Shaping a minibinder against a putative pre-16S rRNA nuclease

The starting design is a 91-residue minibinder that lays two helices across its target, a putative pre-16S rRNA nuclease from unclassified Acidobacteriota. Every structure and binding outcome described here is computed rather than measured.

Target, possibly one domain of the protein: MEKMRVMALDVGEKTIGIAISDDLLMTAQSRPTLRRTNFDADMRHLRRLVEENEVQEVVVGNPLHMTGREGRQSKKAAAFARRLSEMIGIRVVMWDERLTSVAAEEHLRDLGLKWRQRRKHIDQIAAMLILQNYLENRRA

Starting design: MSLEEKSREELEDIRRRLERSIRYLEENEERTARIIRRLRREIRKSGGEERDKLTEKLMNATFNYRLLRSVKEFLEGIVEEIREILERMDQ

A model of the two together, with the target as the first chain:
């Protein structure tokens, strides 16, 4: 019986949120957010995580657009997922993600300090929620 | 700009987006609570190294649960502020 972990990614413009499952696929564990620099550096970081944690599958969040089906962020996430699969040679799937729209909401940024402090919490849980939902659906 | 300076339409849009996120967080609170209950049952059946590993997972799930609730409560606070502003507009 081989233990296999799943990693989830919340791909943003400046950061990538990361969560990795336990070896029983029961819980999602947040990992330090990757601050993006360039594509090659980002890929090297993710490859290390995949190898170090024996990750067999990656789930990339698919941010749903509130007024349309294929938003700019959804297209960017899909492109990132395709390149990740090509570069690392690992199975990559897309999964619905709903907190990204709140985190990017321009109107909430006008709330200043309160929003910035809570934004870190929202970013911290985004990848974890993608993974938790995926794992729950996978067991069904 | 503060929430009070926004138009009715902008406030309604923000409120709807927040309410969708709140429902999503509520669903995940419930899922996390189920994971916690399952972990507690498995811990009662376990011992030694297995129990230690399960206990670590329980601590992580509990932390996740508290974090989910913290984010939800923050968003609920904003929704309440918006509702109060809209009520003043309807006087």
């Amino acid at each position: 019986m081989e233990k296999m972990r799943v990693m989830a990614l919340d791909v943003g413009e400046k950061t990538i949120g990361i969560a990795i499952s336990d070896d029983l696929l029961m819980t999602a564990q947040s990992r330090p957010t990757l601050r993006r620099t360039n594509f090659d550096a980002d890929m090297r970081h993710l490859r290390r995580l995949v190898e170090e944690n024996e990750v067999q599958e990656v789930v990339v969040g698919n941010p749903l657009h509130m007024t349309g089906r294929e938003g700019r962020q959804s297209k960017k996430a899909a492109a990132f997922a395709r390149r990740l699969s090509e570069m690392i040679g690992i199975r990559v799937v897309m999964w619905d993600e709903r907190l990204t729209s709140v985190a990017a909401e321009e109107h909430l940024r006008d709330l200043g300090l309160k929003w910035r402090q809570r934004r870190k919490h929202i970013d911290q849980i985004a990848a974890m929620l993608i993974l938790q939902n995926y794992l729950e659906n996978r067991r069904a | 700009m503060s929430l009070e300076e926004k138009s009715r339409e902008e406030l309604e849009d923000i409120r709807r987006r927040l309410e969708r996120s709140i429902r999503y967080l509520e669903e995940n609170e419930e899922r996390t609570a189920r994971i916690i209950r399952r972990l507690r049952r498995e811990i009662r059946k376990s011992g030694g190294e297995e129990r230690d590993k399960l206990t670590e997972k329980l601590m992580n799930a509990t932390f996740n649960y508290r974090l989910l609730r913290s984010v939800k409560e923050f968003l609920e606070g904003i929704v309440e502020e918006i509702r109060e502003i809209l009520e003043r507009m309807d006087q």

The binder's first helix runs from target His107, past Leu99 and a polar patch of Gln132, Asn133 and Glu136, to Met26. The second returns from target Asp23, setting hydrophobic side chains against Ile122, Ile125, Leu129 and Trp115. Each new design is built from and compared with the template, the best design so far. Substituted residues always belong to the binder, and the partners they touch belong to the target.

1. The first design has asparagine in place of Ile14, tyrosine in place of Leu67, and methionine in place of both Leu68 and Val71. Ile14 touches target His107, while the others cover the helix from His121 to Leu129. Predicted affinity decreases sharply, and no reliable binding arrangement emerges. Reshaping the hydrophobic face may spoil its fit, but no single substitution can be blamed.

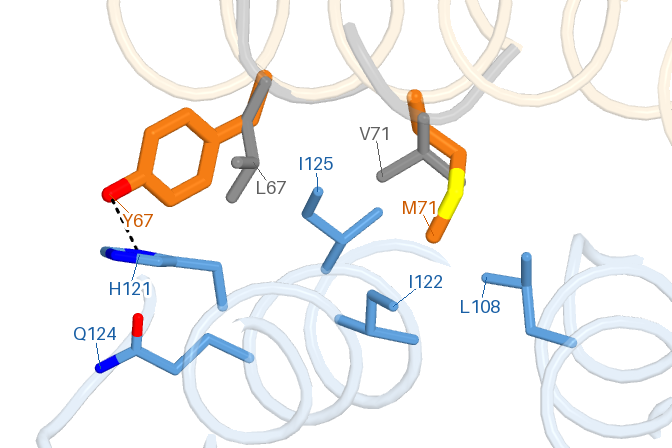
Tyrosine in place of Leu67 and methionine in place of Val71 near target His121 and Ile125, with old side chains gray, new ones orange and target residues blue. Each close-up shows one of several predicted models, with close polar atoms joined by dashes; the text goes by what most predictions agree on, which may be fewer bonds.

2. Methionine goes in place of Leu18, which touches target Leu108, and serine in place of Phe74, which rests against Lys114, Trp115 and Arg118. Computed binding holds about steady, so the template stays. Ser74 reaches only Arg118, but binder Met18 and Ile78 now meet Trp115, perhaps compensating for the missing ring.

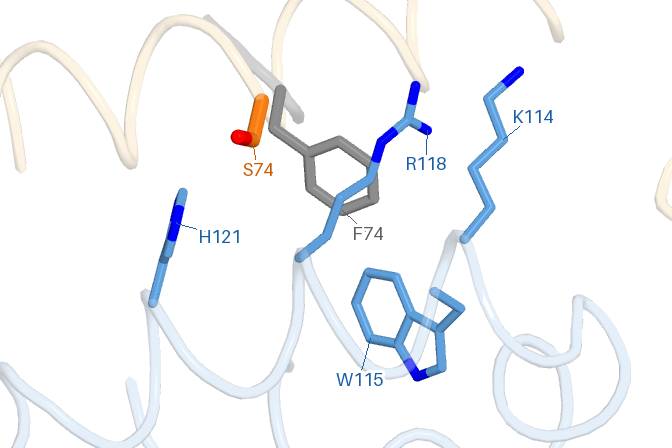
Serine in place of Phe74, beside target Lys114, Trp115 and Arg118.

3. Next come asparagine in place of Arg20, valine in place of Leu25, and arginine in place of both Leu67 and Leu75. Arg20 has no steady partner, while the leucines meet target Leu99, Ile125 and Val102, among others. The design is strongly disfavored by the calculation, which cannot place it with confidence. Putting charges against hydrophobic surface is a plausible cost.

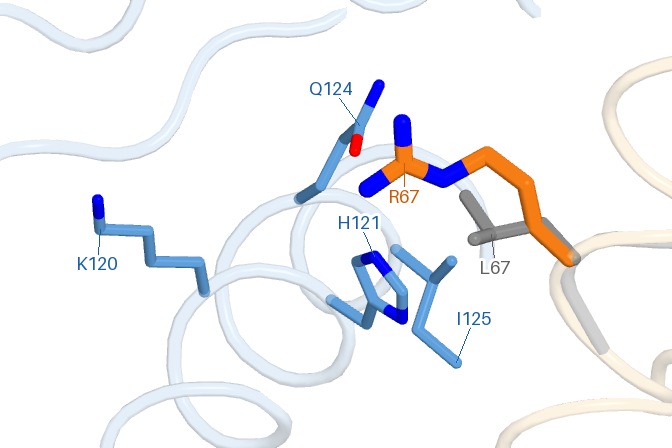
Arginine in place of Leu67, overlaid on the template's pose near target His121, Gln124 and Ile125.

4. This design carries lysine in place of Glu27, phenylalanine in place of Leu68, leucine in place of Val71 and isoleucine in place of Leu75. Glu27 grazes target Arg98, and the others contact Leu129, the patch around Ile122, and Val102, respectively. Computed binding goes down steeply, leaving no trustworthy contacts to inspect. The second helix remains hydrophobic, so shape may matter there, although the charge reversal could also contribute.

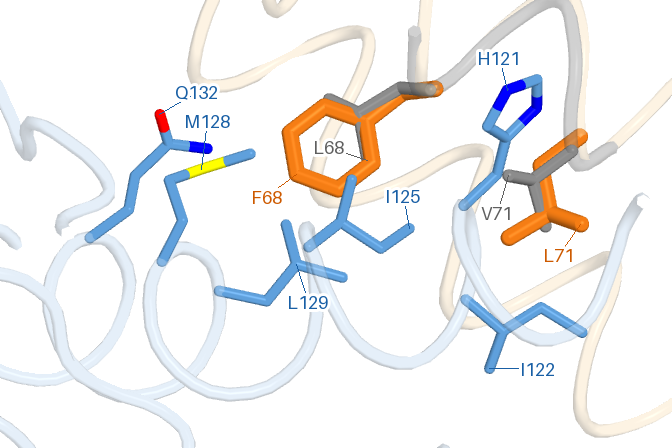
Phenylalanine in place of Leu68 and leucine in place of Val71, overlaid on the template's pose near target Ile122, Ile125 and Leu129.

5. The second helix receives valine in place of Asn60, methionine in place of Asn64, threonine in place of Leu67 and glutamine in place of Phe74. Asn60 touches target Gln29, Asn64 hydrogen-bonds to the Ala28 backbone, and the other two lie near Ile125 and Trp115. Together these are predicted to weaken binding greatly, and the binder's position becomes uncertain. Methionine cannot supply asparagine's hydrogen bond, and the new polar residues probably pack less well.

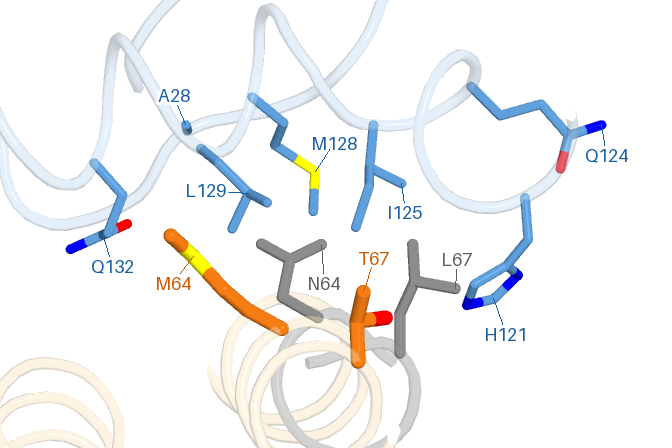
Methionine in place of Asn64 and threonine in place of Leu67, with target Ala28, Gln124 and Met128.

6. The first helix takes leucine in place of Ile14, glycine in place of Arg20, valine in place of Glu27 and threonine in place of Asn28. Ile14 touches target His107, Asn28 lies against Leu129 and hydrogen-bonds to Gln132, and the other two make little contact. Predicted affinity decreases, with no dependable model of the complex. Glycine and beta-branched residues suit helices poorly, which may be part of the reason.

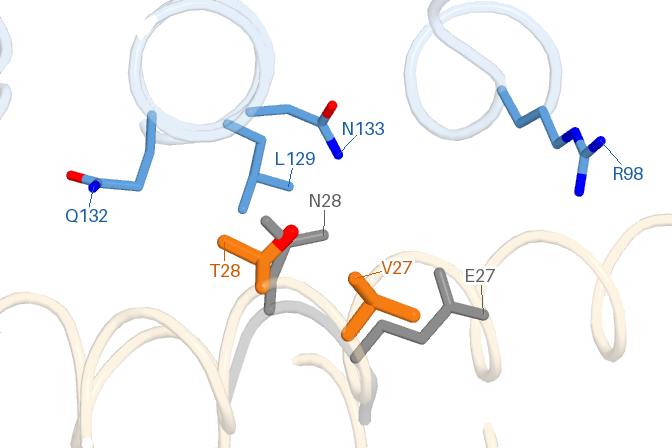
Threonine in place of Asn28 and valine in place of Glu27, near target Arg98, Leu129 and Gln132.

7. Phenylalanine stands in place of Arg31, which hydrogen-bonds to target Asn133, and glutamate in place of Gly77, which has no steady partner. The pair is predicted to strengthen binding, and this design becomes the template. Phe31 lies against Gln132 and Glu136, binder Tyr24 gains packing with Asn133, and Glu77 makes no lasting contact. A ring covering the carbon stems of polar side chains may help, though its effect is not isolated.

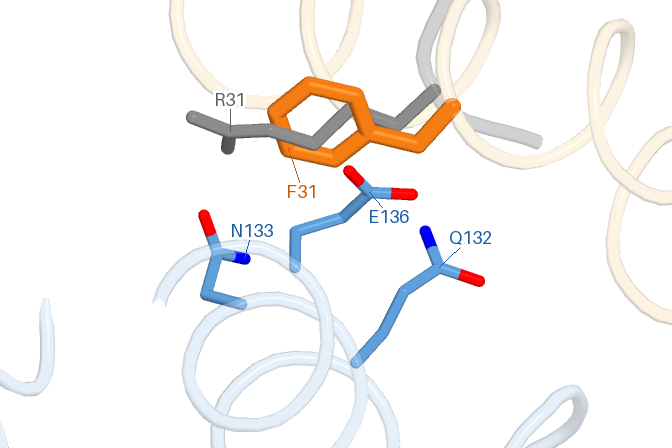
Phenylalanine in place of Arg31, beside target Gln132, Asn133 and Glu136.

8. Here lysine is in place of Ile14, next to target His107, and methionine in place of Asn28, which hydrogen-bonds to Gln132 and Asn133 in this template. Computed binding goes far down, and no convincing pose is found. Either the lost hydrogen bonding at 28 or the new charge at 14 could be responsible.

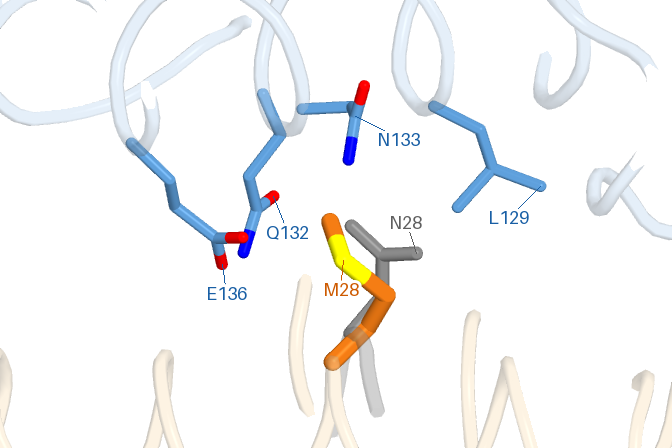
Methionine in place of Asn28, among target Leu129, Gln132 and Asn133.

9. This design has alanine in place of both Asp13 and Arg20, glycine in place of Ser21 and phenylalanine in place of Tyr24. The first two lack steady partners, and Ser21 only brushes the target. Tyr24 nestles among target Arg98, Leu99, Leu129 and Asn133, hydrogen-bonding to the last. The combination is favored by the calculation, and all four substitutions enter the template. Phe24 keeps the same packing, so the hydroxyl appears dispensable, but the contacts do not explain the gain.

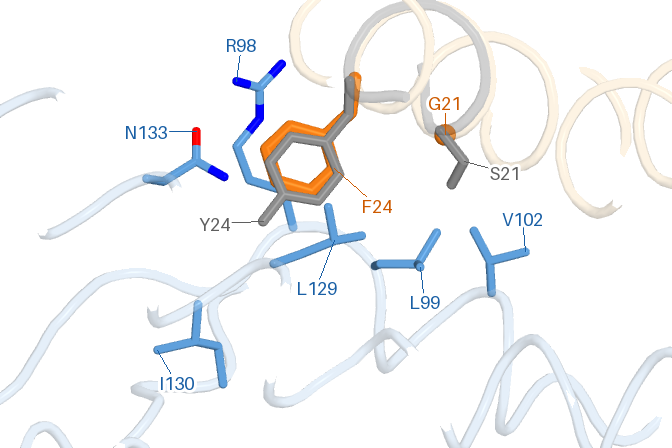
Phenylalanine in place of Tyr24 and glycine in place of Ser21, with target Arg98, Leu99, Val102 and Leu129.

10. Glutamate goes in place of Arg38, which touches target Met26 close to the like charge of Arg139, and alanine in place of Glu81, which skims Leu111 and Lys114. Predicted affinity is essentially unchanged, and neither is kept. Glu38 still meets Met26, while Ala81 has no steady partner. Any relief of charge repulsion seems small or offset.

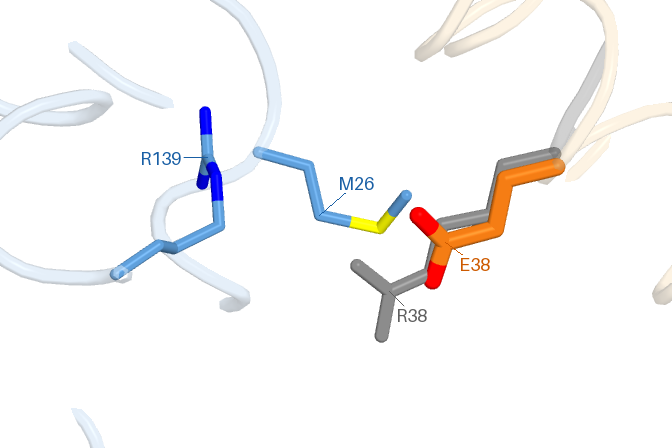
Glutamate in place of Arg38, near target Met26 and Arg139.

11. The substitutions are lysine in place of Leu39, phenylalanine in place of Asn60, methionine in place of Leu68 and leucine in place of Phe74. In order, the old residues touch target Met26, Gln29 (lightly), Met128 with Leu129, and the patch around Trp115. The set is predicted to diminish binding severely and yields no reliable pose. Disturbing several separate patches at once may be too much.

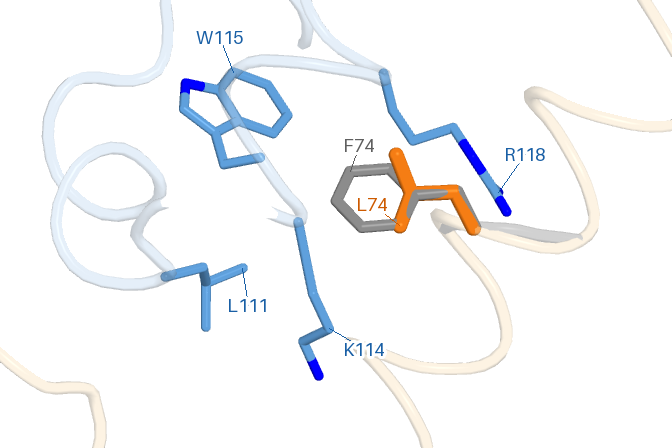
Leucine in place of Phe74, overlaid on the template's pose beside target Lys114, Trp115 and Arg118.

12. Glutamate in place of Arg38, by target Met26 and Arg139, now comes with tyrosine in place of Lys57, which lies on Asp22 and Leu24 and forms a salt bridge with Asp23. Computed binding goes up, and both are carried forward. Tyr57 keeps the packing and hydrogen-bonds to Asp23, while binder Lys53 takes over the salt bridge. Since Glu38 brings no evident gain in design 10, this fuller engagement of the acidic loop is the likelier cause, although Tyr57 is not tested alone.

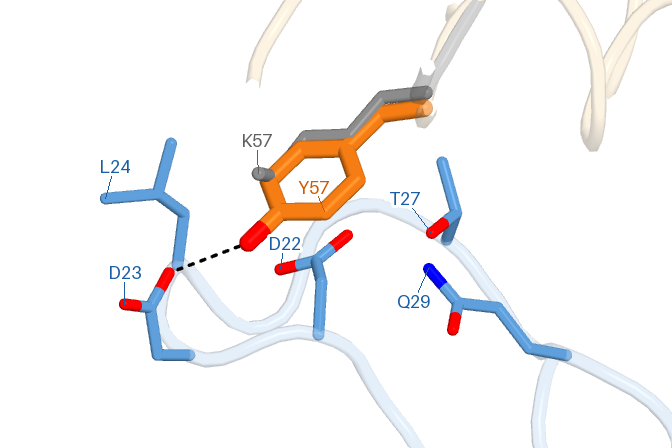
Tyrosine in place of Lys57, beside target Asp22, Asp23 and Leu24.

13. Glutamate is put in place of Phe24, whose partners include target Leu99 and Leu129, and leucine in place of Glu38, on Met26. Predicted affinity decreases markedly. Leu38 retains Met26, but Glu24 leaves the leucines to hydrogen-bond with Thr100 and Asn133, and binder Arg17 loses its salt bridge to Glu105. The new polar bonds probably cannot repay the loss of the ring's packing.

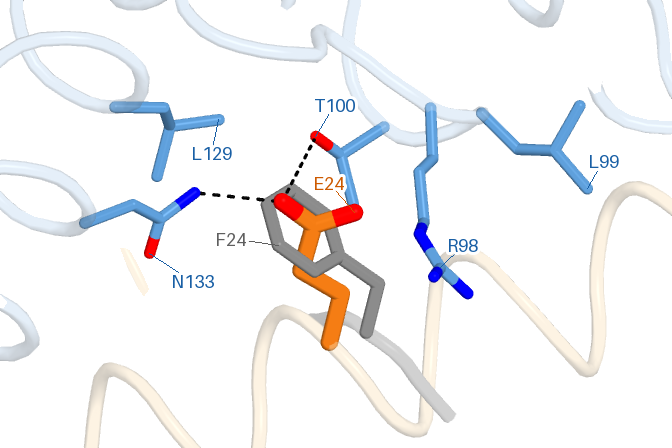
Glutamate in place of Phe24, with target Leu99, Thr100, Leu129 and Asn133.

14. Leucine appears in place of Ile35, loosely touching target Met26, Thr27, Gln132 and Glu136, and proline in place of Glu73, which has no steady partner. The pair is heavily disfavored by the calculation. Leu35 settles against Met26 and Thr27, yet binder Leu67 loses His121, and binder Glu27 and Glu81 lose their salt bridges to Arg98 and Lys114. Proline lacks a backbone amide hydrogen and plausibly distorts the second helix.

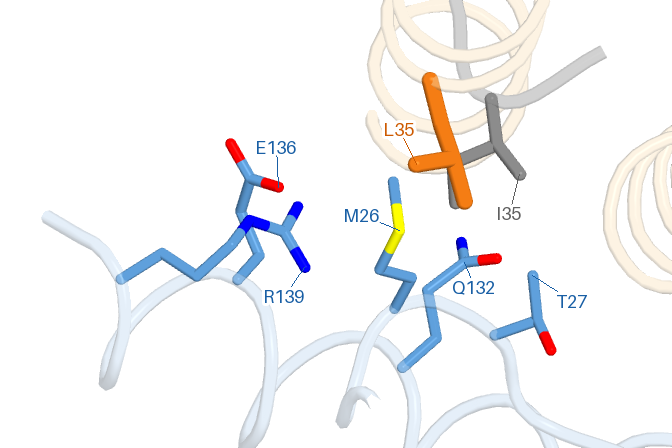
Leucine in place of Ile35, near target Met26, Thr27 and Gln132.

15. This design has lysine in place of Ile14, glutamine in place of Asn28, glutamate in place of Arg41 and valine in place of Ile78. Ile14 touches target His107, Asn28 bonds to Gln132 and Asn133, Arg41 has no steady partner, and Ile78 meets Leu108 and Leu111. Computed binding stays level, and the template stands. Lys14 pairs with Asp110, Gln28 hydrogen-bonds to Gln132 and Glu136, and Val78 contacts Leu111 and Trp115. Because Lys14 is tolerated here, losing the amide at 28 becomes the likelier explanation for design 8.

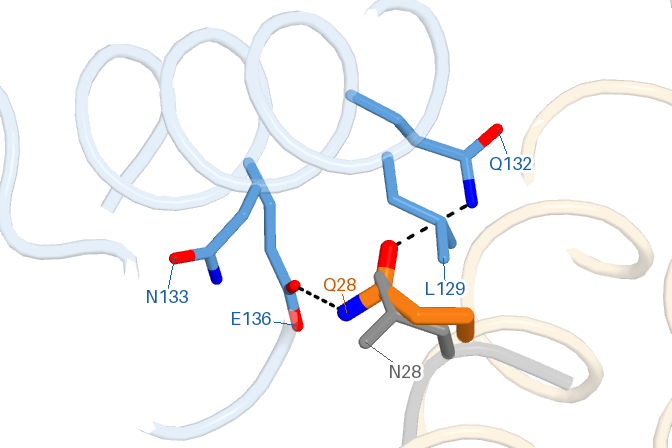
Glutamine in place of Asn28, among target Gln132, Asn133 and Glu136.

16. Now asparagine is in place of Leu18, tryptophan in place of Phe24, proline in place of Phe31 and aspartate in place of Phe74. Leu18 grazes target Val102 and Leu108, and the rings sit by Leu99, Glu136 and Trp115, respectively. The design is predicted to weaken binding. Trp24 keeps most of the old packing, but Asn18 and Pro31 scarcely reach the target, and Asp74 holds only Arg118, with a salt bridge. Proline may disturb the first helix, where binder Asn28 loses its backbone hydrogen bond with Gln132.

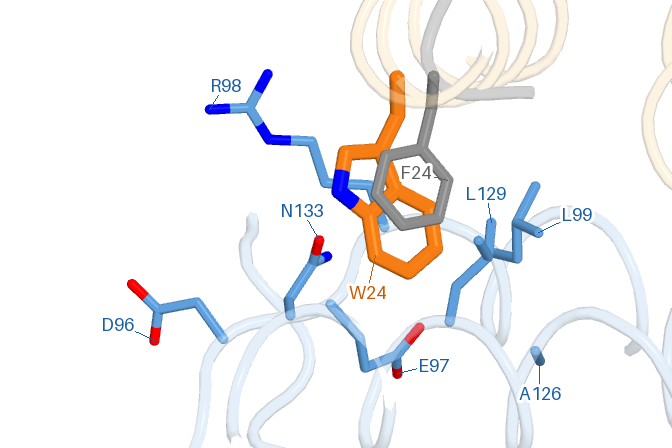
Tryptophan in place of Phe24, with target Glu97, Arg98, Leu99 and Leu129.

17. Tyrosine goes in place of Asn28, the partner of target Gln132 and Asn133, and arginine in place of Asn64, which meets Met128 and the Ala28 backbone. Predicted affinity decreases greatly, and the docking is uncertain. Both replacements may be too large for sites that hold a compact amide.

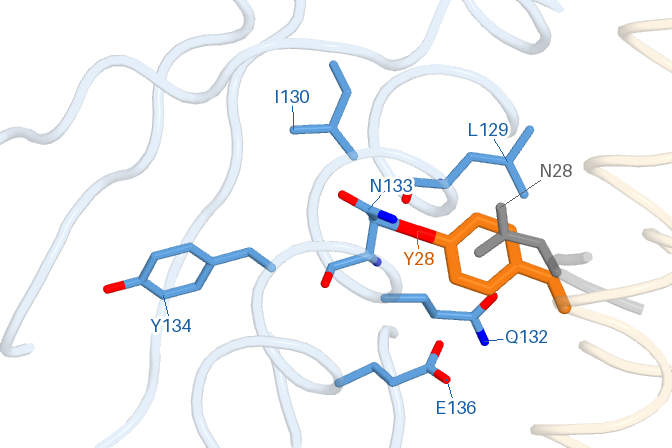
Tyrosine in place of Asn28, near target Leu129, Gln132 and Asn133.

18. Glutamate sits in place of Leu39, which rests on target Met26, and tryptophan in place of Asn60, which rests on Gln29. Computed binding goes down sharply, without a credible pose. A charge against methionine, a bulky ring in limited space, or both could account for it.

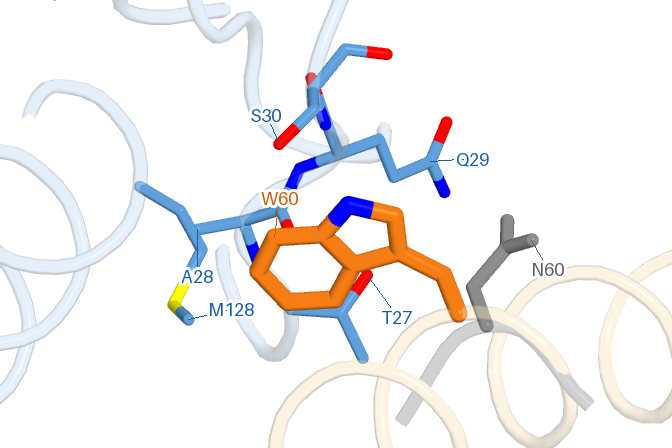
Tryptophan in place of Asn60, overlaid on the template's pose near target Thr27, Ala28 and Gln29.

The best design overall is design 12, whose predicted affinity is far above that of the start. It accumulates Phe31 and Glu77, then Ala13, Ala20, Gly21 and Phe24, and finally Glu38 and Tyr57.

Final design: MSLEEKSREELEAIRRRLEAGIRFLEENEEFTARIIRELRREIRKSGGEERDKLTEYLMNATFNYRLLRSVKEFLEEIVEEIREILERMDQ

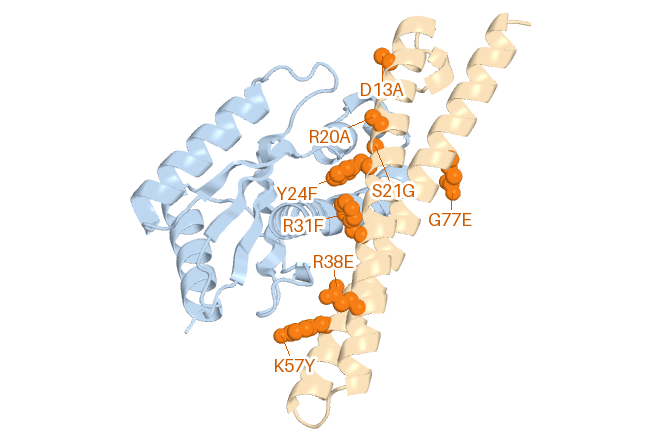
The final complex, with the target pale blue, the binder pale orange and the side chains that differ from the start as orange spheres.

Against this target, the predictions favor a hydrophobic strip of binder Leu67, Leu68, Val71 and Leu75, covering target Val102 and the helix from His121 to Leu129. Every design that alters this strip is strongly disfavored, even with similar side chains, although each carries several substitutions. Beside it, the predictions favor a ring at binder position 24 against target Leu99 and Leu129, an amide at 28 for target Gln132, and the original asparagines at 60 and 64.

Farther out, the favored designs put phenylalanine at binder position 31 against target Glu136, keep leucine at 39 on target Met26, and offer the acidic loop tyrosine at 57 with lysine at 53. Binder positions 14, 18, 38, 74 and 78 tolerate change in some combinations. The predictions argue against new charges on the central hydrophobic contacts, bulky replacements for the interface asparagines, and proline within either helix, even at a position that makes no steady contact with the target.